# Fitting a minibinder to a charged helical surface

A surface crowded with arginine, lysine and acidic side chains poses a chemical problem. These groups are comfortable in water, so a binder that covers them must offer polar partners while also fitting the nonpolar patches between them. Here the surface belongs to a DUF4254 domain-containing protein from Flavobacteriia, and the design is an 84-residue helical minibinder. Every structure and binding change described is a model's prediction, not a measurement.

Target sequence: MTLDRILSLLESAIEDYHVLDRWDAPCPPAYKPGTMDQAWYAKAWIDTVQWHLEDEVRRRDLPSDQLLEIKRRIDALNQERTDAVEALDLRLAELLQPVPAVNGAVRTESLAWALDRLCILQLKRYHLRVEVERSDASDDHLAACGQRLAAADGQHTDLMAACAALWADVQTGQVRYTPYRQFKLYNDPATNPALYGGQG

Starting binder: GIENDLTLAAILLATVVDAMINGAFADQIDENLSIAREALFDGYLEKHGSEDEARRKAEEVVEAIVDKGEYTDIDAALEYARQQ

Predicted starting complex, target first:
Amino acid sequence: MTLDRILSLLESAIEDYHVLDRWDAPCPPAYKPGTMDQAWYAKAWIDTVQWHLEDEVRRRDLPSDQLLEIKRRIDALNQERTDAVEALDLRLAELLQPVPAVNGAVRTESLAWALDRLCILQLKRYHLRVEVERSDASDDHLAACGQRLAAADGQHTDLMAACAALWADVQTGQVRYTPYRQFKLYNDPATNPALYGGQG
Amino acid sequence: GIENDLTLAAILLATVVDAMINGAFADQIDENLSIAREALFDGYLEKHGSEDEARRKAEEVVEAIVDKGEYTDIDAALEYARQQ
Repeated sequence: MTLDRILSLLESAIEDYHVLDRWDAPCPPAYKPGTMDQAWYAKAWIDTVQWHLEDEVRRRDLPSDQLLEIKRRIDALNQERTDAVEALDLRLAELLQPVPAVNGAVRTESLAWALDRLCILQLKRYHLRVEVERSDASDDHLAACGQRLAAADGQHTDLMAACAALWADVQTGQVRYTPYRQFKLYNDPATNPALYGGQG
Repeated sequence: GIENDLTLAAILLATVVDAMINGAFADQIDENLSIAREALFDGYLEKHGSEDEARRKAEEVVEAIVDKGEYTDIDAALEYARQQ
């Protein structure tokens, strides 16, 4: 598994989803079950489904029960994304640093979480490329999307370089790989905002 | 109608809070807030019959959910919006 392979898997999932033209299609078994190839592909599939469901849920012409069903699916996808990235963090730690670099520098963000941000940015760039190539859009829309795409391309270049540097520093032991676990406080009944907000 | 407007608004406000917390899809926050404010206004205008009351109630709901972080899960957000 390499960084270039991961990026290729993320891109393939985004492209494959849009060939199917189904907004909540199940993730295909594109690679052998249980492999990191399939795990990265599935992670990008989760993000792509969520992107389209969040677009769908803005529709004012849907019945309220359908909107609520879509929102519950979005919440499930958010949890699936978190679980997938945490699992990939553990697998990358074992791959790149099976013996912990105890004297290595500590970073504020783990490699799998940085790649999660890269995946979301790649998805945004995909959709902006589609928008800038529309033949039925106004000149003002095309210009606005072009400016957003140029900014996203710059962000992607910088984030790719940062991910590559972090990957190399983990491999050499200059950075200690510390997998990050994320707990969503607002989804746990014990940490409900009502308890935190003092709802009396 | 009112129920669709309030449901749409509650969903979009909960989604805004999620995006603010996890950073994913953050580019959509402003659009989601704009649509939610319009839906709340439309629903409360029909419910209360006053533009001033509708605007005030819409601003209170957005403030509670987004600014104060209250009622941020979808069931709580929808129930709160219905009670206004």

Mutations always refer to the binder, and each candidate is made from, and compared with, the best design so far.

## Helix 1 and the loop that follows

The first candidate is I11V, in helix 1, where the isoleucine rests against the target's V57, L67, L68 and K71. In this variant, predicted recognition of the target is better, and the mutation is kept. Valine retains all those partners except L68, while the binder's T7 gains a hydrogen bond to target S64 and contact with L67. The smaller side chain may let the helix settle more snugly.

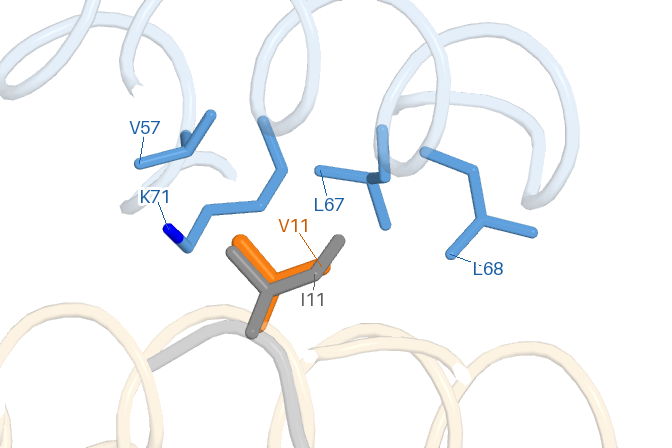
I11V beside target V57, L67, L68 and K71, with the old side chain gray, the new one orange and target residues blue. Each close-up shows one of several predicted models, with close polar atoms joined by dashes; some don't hold up in repeat predictions, and the text doesn't count them.

Next come D18T and N22W in helix 1, with A39Y in helix 2. D18 forms a salt bridge with target K71, N22 hydrogen-bonds to target N78, and A39 grazes target R60. Once these are made, the binder is expected to grip far more loosely, so they are dropped. W22 reaches target Q182, K184 and Y186, Y39 leans on R60, and T18 hydrogen-bonds to K71. Losing the charge pair may outweigh the added packing, though no mutation is tested alone.

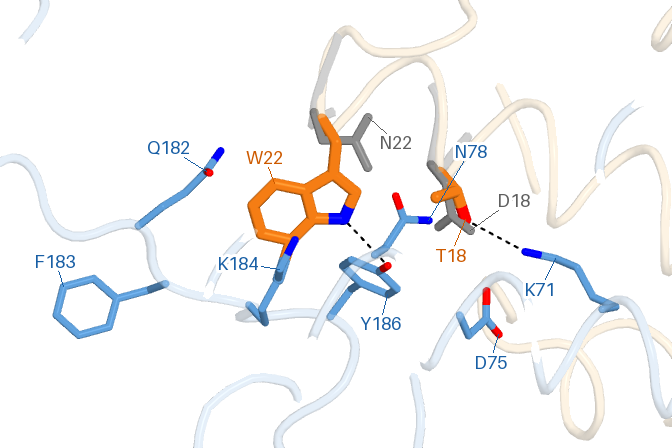
N22W and D18T near target K71, N78, Q182, K184 and Y186.

F25L changes a loop residue that lies across the target's Q50, W51, E54, I120 and L123. For F25L, predicted binding is lower, and phenylalanine stays. Leucine reaches only W51 and E54, suggesting that this patch suits a broad, flat ring.

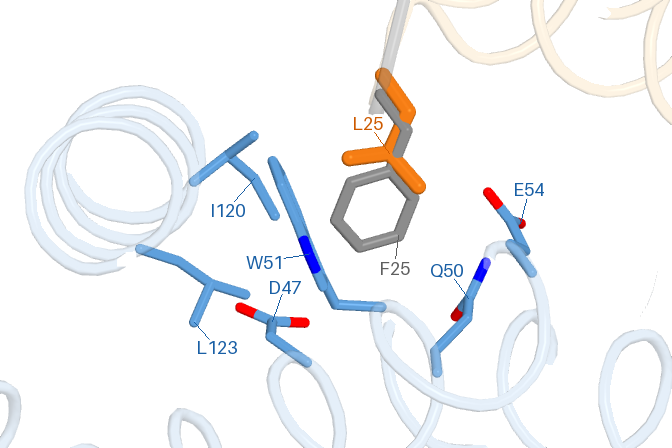
F25L among target Q50, W51, E54, I120 and L123.

## The rim of the interface

E70Q neutralizes a binder loop residue that only brushes target Q199. Per the model, binding moves neither up nor down, and the mutation is not kept. Q70 finds no lasting partner, so this charge probably matters little.

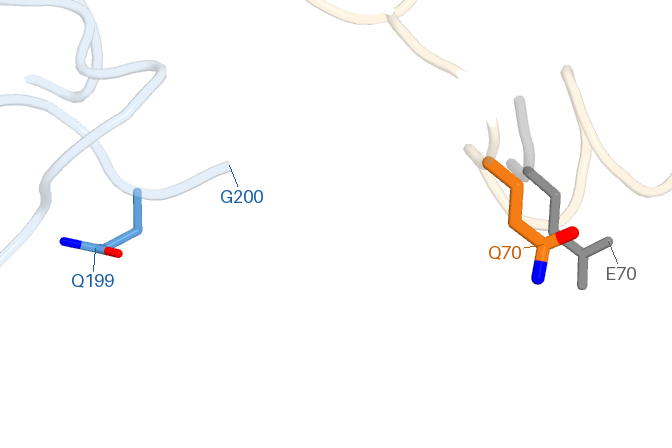
E70Q near target Q199 and G200.

E3R, D27S and D73Q each remove an acid. E3 grazes target S64, D27 forms a salt bridge with target K124, and D73 touches target Y196. Probably, by the model's estimate, they leave the binder holding far less tightly, and they are discarded. R3 still grazes S64, S27 touches K124 without the charge pair, and Q73 has no steady contact. The lost bridge, or less negative charge facing a basic site, could be responsible.

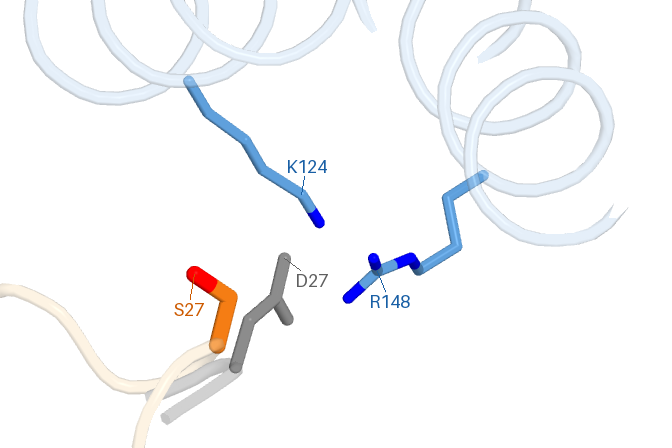
D27S with target K124 and R148.

## Around the target's arginines

E3D, L8Y and E31D come together. E3 sits at the edge of target S64, L8 contacts target R60 and L67, and E31 lies against target R58. In this variant, modelled recognition is intact but no better, so none is adopted. Y8 spreads over target R58 to R60 and hydrogen-bonds to the R58 backbone, while D31 draws back and binder T7 loses its bond to S64. Gains and losses may cancel.

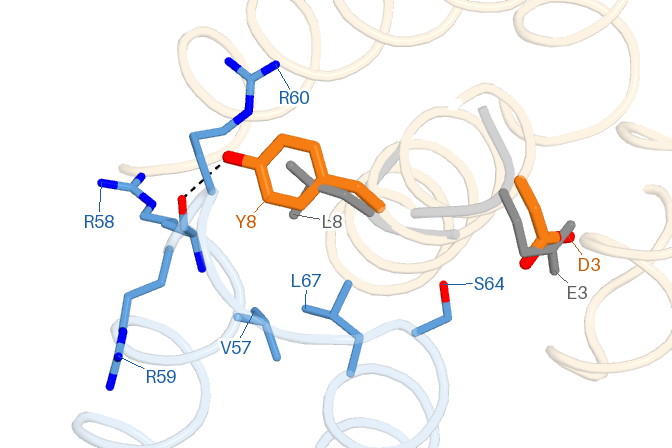
L8Y and E3D with target R58, R59, R60, S64 and L67.

Another candidate combines I21T, A24G and Q28M. I21 touches target Y186, A24 skims target R81, and Q28 hydrogen-bonds to target R58. With these made, the binder is predicted to grip about as tightly, and the best design so far stands. T21 and G24 make only glancing contacts, while M28 lies against target W51 and R58, perhaps making up for the lost hydrogen bond.

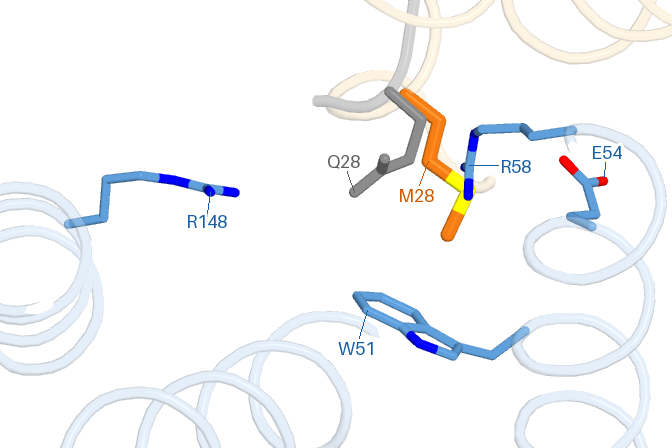
Q28M beside target W51, E54 and R58.

L12W, E70T and I74Q follow. L12 sits against target V57 and R58, E70 brushes target Q199, and binder I74, in helix 4, covers target L68 and K71. For this set, computed binding is far lower, and it is dropped. The model cannot place the binder reliably, so there are no new contacts to read. Crowding by tryptophan and a polar group on a nonpolar patch are both plausible causes.

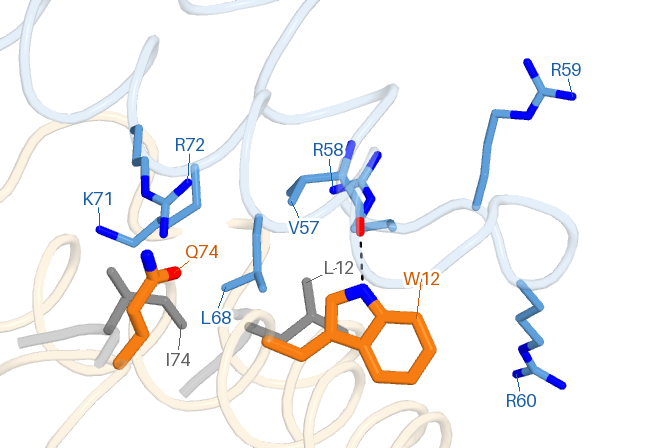
L12W and I74Q with target V57, R58, L68 and K71.

L8Q, A14L and T15N all lie along helix 1. L8 contacts target R60 and L67, A14 scarcely reaches target K71, and T15 rests on target E54. Per the model, binding moves upward, and all three join I11V in the best design so far. Q8 hydrogen-bonds to the backbone of target V57, R58 and R59, while L14 presses against K71 and N15 hydrogen-bonds to it. Lysine has a nonpolar stem and a charged tip, so serving both may help, but the credit cannot be divided.

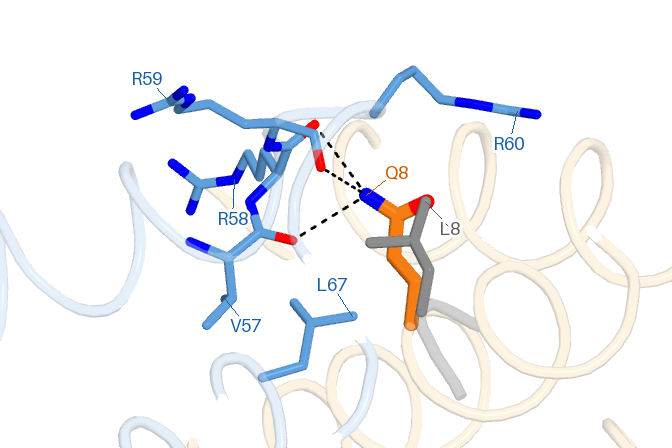
L8Q beside target V57, R58, R59, R60 and L67.

Q28N, N32D and I35L alter the face of helix 2 that holds target R58, with Q28 and N32 supplying hydrogen bonds and I35 nonpolar contact. They probably leave predicted binding just as tight, and are not kept. N28 and L35 still touch R58, and D32 forms a salt bridge with it. However, D32 also sits near target E54, whose like charge may offset the gain.

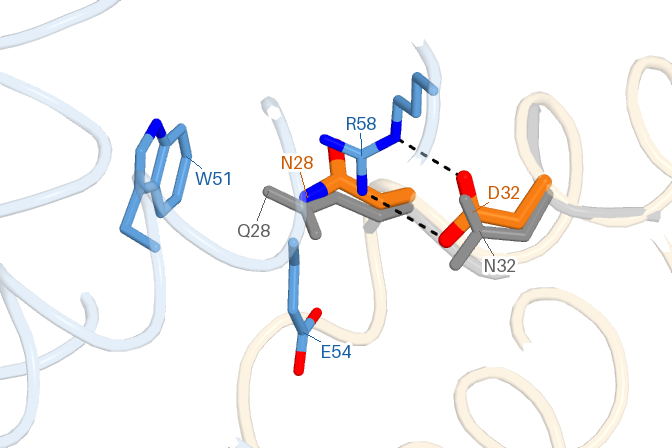
Q28N and N32D with target W51, E54 and R58.

## The binder's loops and the face of helix 1

D73P replaces a loop residue that now has no steady target contact. In this variant, predicted recognition is poorer, so aspartate stays. Proline has no partner either, but neighboring binder I74 loses its hold on target L68 and K71. Proline's restricted backbone may shift the start of helix 4.

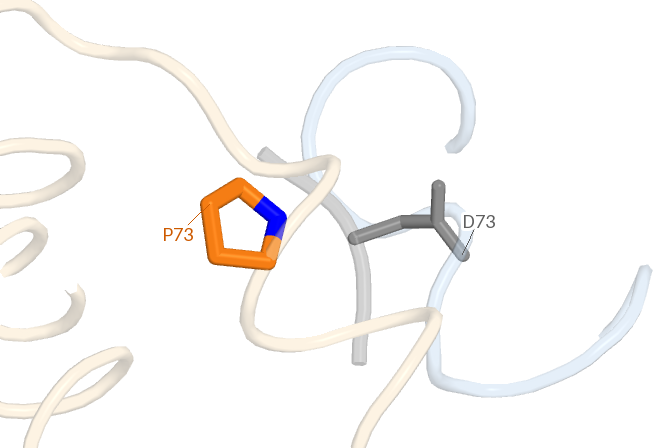
D73P, with the old binder laid onto the new pose and no target residue near enough to draw.

Next are T7S, I21T and Q28E. T7 hydrogen-bonds to target S64 and touches L67 and L68, I21 now lacks a steady partner, and Q28 hydrogen-bonds to target R58. Once they are made, the expected grip is about the same, and they are set aside. S7 keeps the S64 bond but loses the leucines, T21 skims target Q182, and E28 still touches R58. Renewed contact between binder V11 and target L67 may compensate.

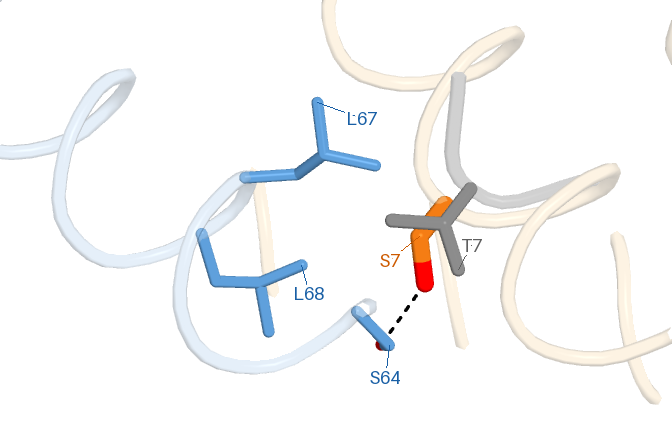
T7S beside target S64, L67 and L68.

A24N, F25W and D73V are all loop mutations. A24 touches target I120, F25 covers target Q50, W51, E54 and I120, and D73 has no partner. For this trio, modelled binding is lower, and it is dropped. N24 hydrogen-bonds to target R81 and W25 to Q50, yet binder D18 loses its salt bridge with target K71. The bulkier loop may displace helix 1, or replacing D73 may again be costly.

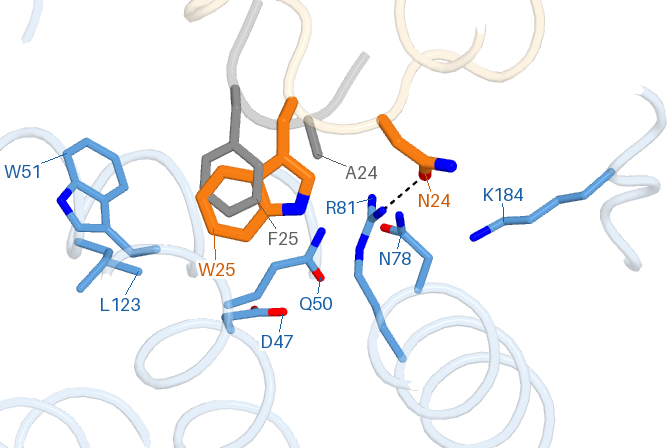
F25W and A24N among target D47, Q50, W51, N78, R81 and L123.

V11Q, N15S and D18T change residues that meet target K71 through packing, a hydrogen bond and a salt bridge, respectively. Per the model, binding moves sharply downward, and none is kept. Q11 retains its packing and bonds to the backbone of target L67, but S15 turns to target E54 and T18 merely grazes target N78. Stripping K71 of these polar partners is a likely cause.

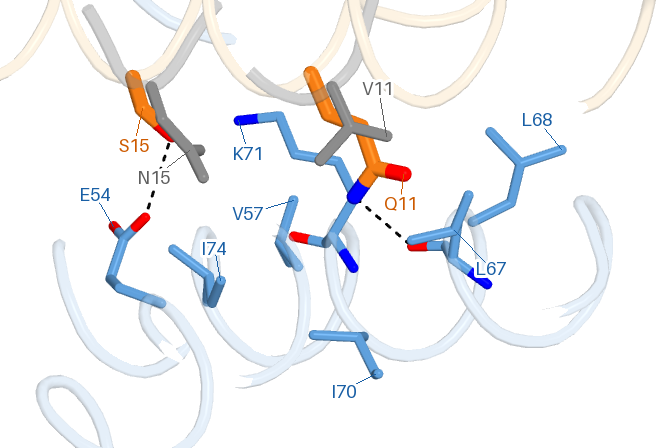
V11Q and N15S with target E54, V57, L67 and K71.

## The target's loop and its flanking helices

N4R replaces a helix 1 residue that touches target P63 and hydrogen-bonds to L62 and S64. It probably leaves the binder attached just as tightly in the model, and is not adopted. R4 keeps both bonds and adds contact with target R60. Each bond uses backbone on one side, which may explain the tolerance.

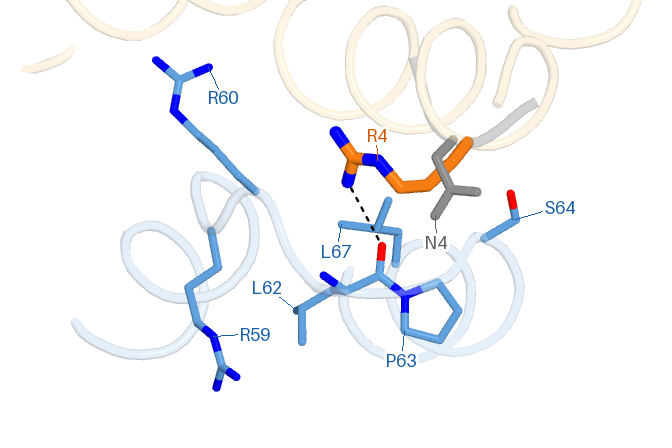
N4R near target R60, L62, P63 and S64.

D75A changes a residue in binder helix 4 that forms a salt bridge with target R72. In this variant, computed recognition is intact, and the best design so far is unchanged. Alanine makes no lasting contact, so this bridge appears dispensable, perhaps because water competes well for both charges.

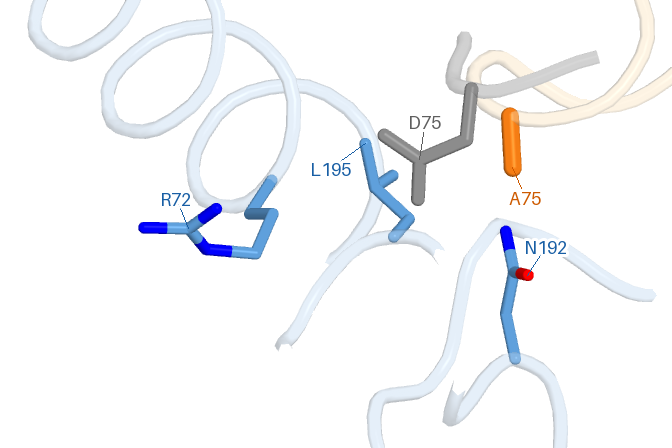
D75A with target R72, N192 and L195.

Q8L restores the original leucine, alongside Q28G and E38D. Q8 bonds to the target backbone from V57 to R59, Q28 bonds to target R58, and E38 skims target R60. With these made, the binder is predicted to grip about as tightly, and they are not kept. L8 lies against target R58, R60 and L67, G28 and D38 hardly reach the target, and binder E31 gains a salt bridge to R58. This hints that the earlier gain may owe more to A14L or T15N than to L8Q.

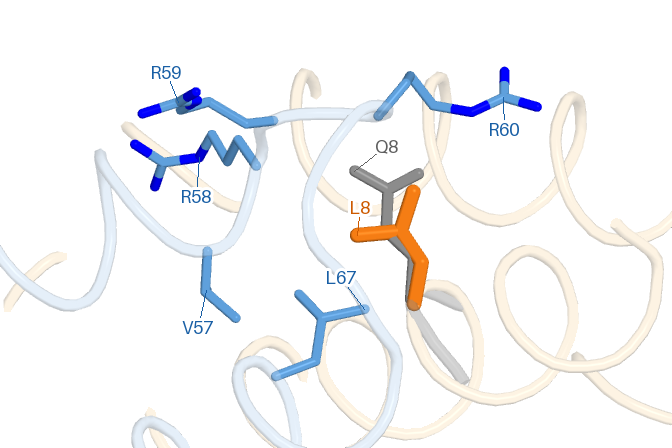
Q8L beside target V57, R58, R59, R60 and L67.

I35M changes a helix 2 residue resting on target R58. For I35M, predicted binding is steady, and isoleucine stays. Methionine makes the same contact, as leucine does, suggesting that several nonpolar shapes can serve here.

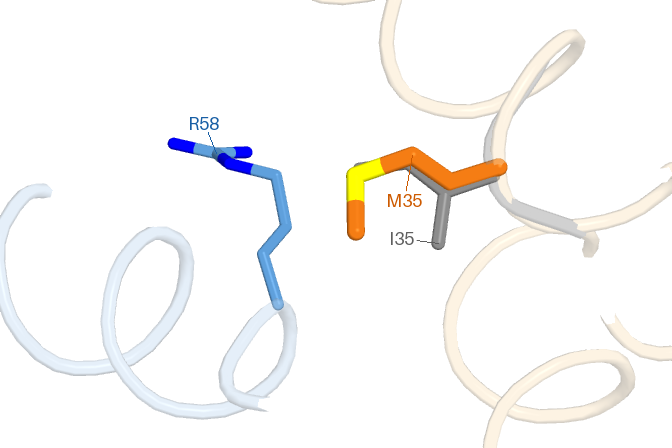
I35M against target R58.

## The whole interface

The best design overall carries L8Q, I11V, A14L and T15N. It is predicted to bind far better than the starting binder, and its interface is modelled with confidence.

Final binder: GIENDLTQAAVLLLNVVDAMINGAFADQIDENLSIAREALFDGYLEKHGSEDEARRKAEEVVEAIVDKGEYTDIDAALEYARQQ

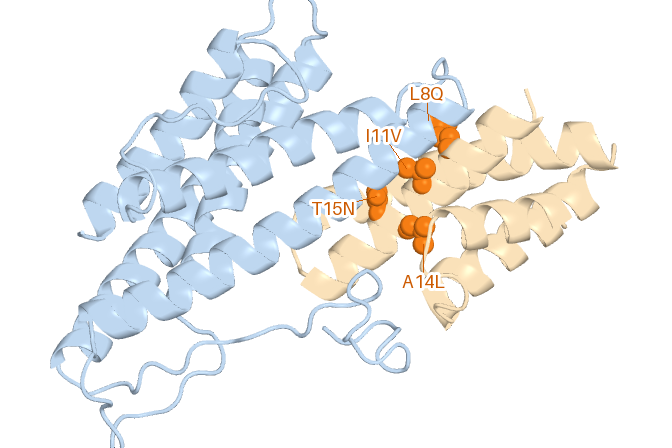
The final complex, with the target pale blue, the binder pale orange and the side chains that differ from the start as orange spheres.

The predictions favor a binder that surrounds target K71, with a compact valine at position 11, leucine at 14, a hydrogen-bonding asparagine at 15 and an acid at 18. Of these, only the valine is tested alone. They also favor phenylalanine over leucine at 25, against the patch around target W51 and I120. The best design keeps nonpolar residues at 12 and 74 and an acid at 27 facing target K124, though that evidence comes from combined mutations. Binder D5 and D42 pair with target R60 but are untested.

There is more freedom at binder positions 4, 8, 70 and 75, and along the helix 2 face that meets target R58. The predictions disfavor proline at 73, as well as combinations that remove the acid at 18 or 27 or put tryptophan at 12, 22 or 25. On this surface they favor side chains matched in size and polarity to their partners over bulk that simply adds contact.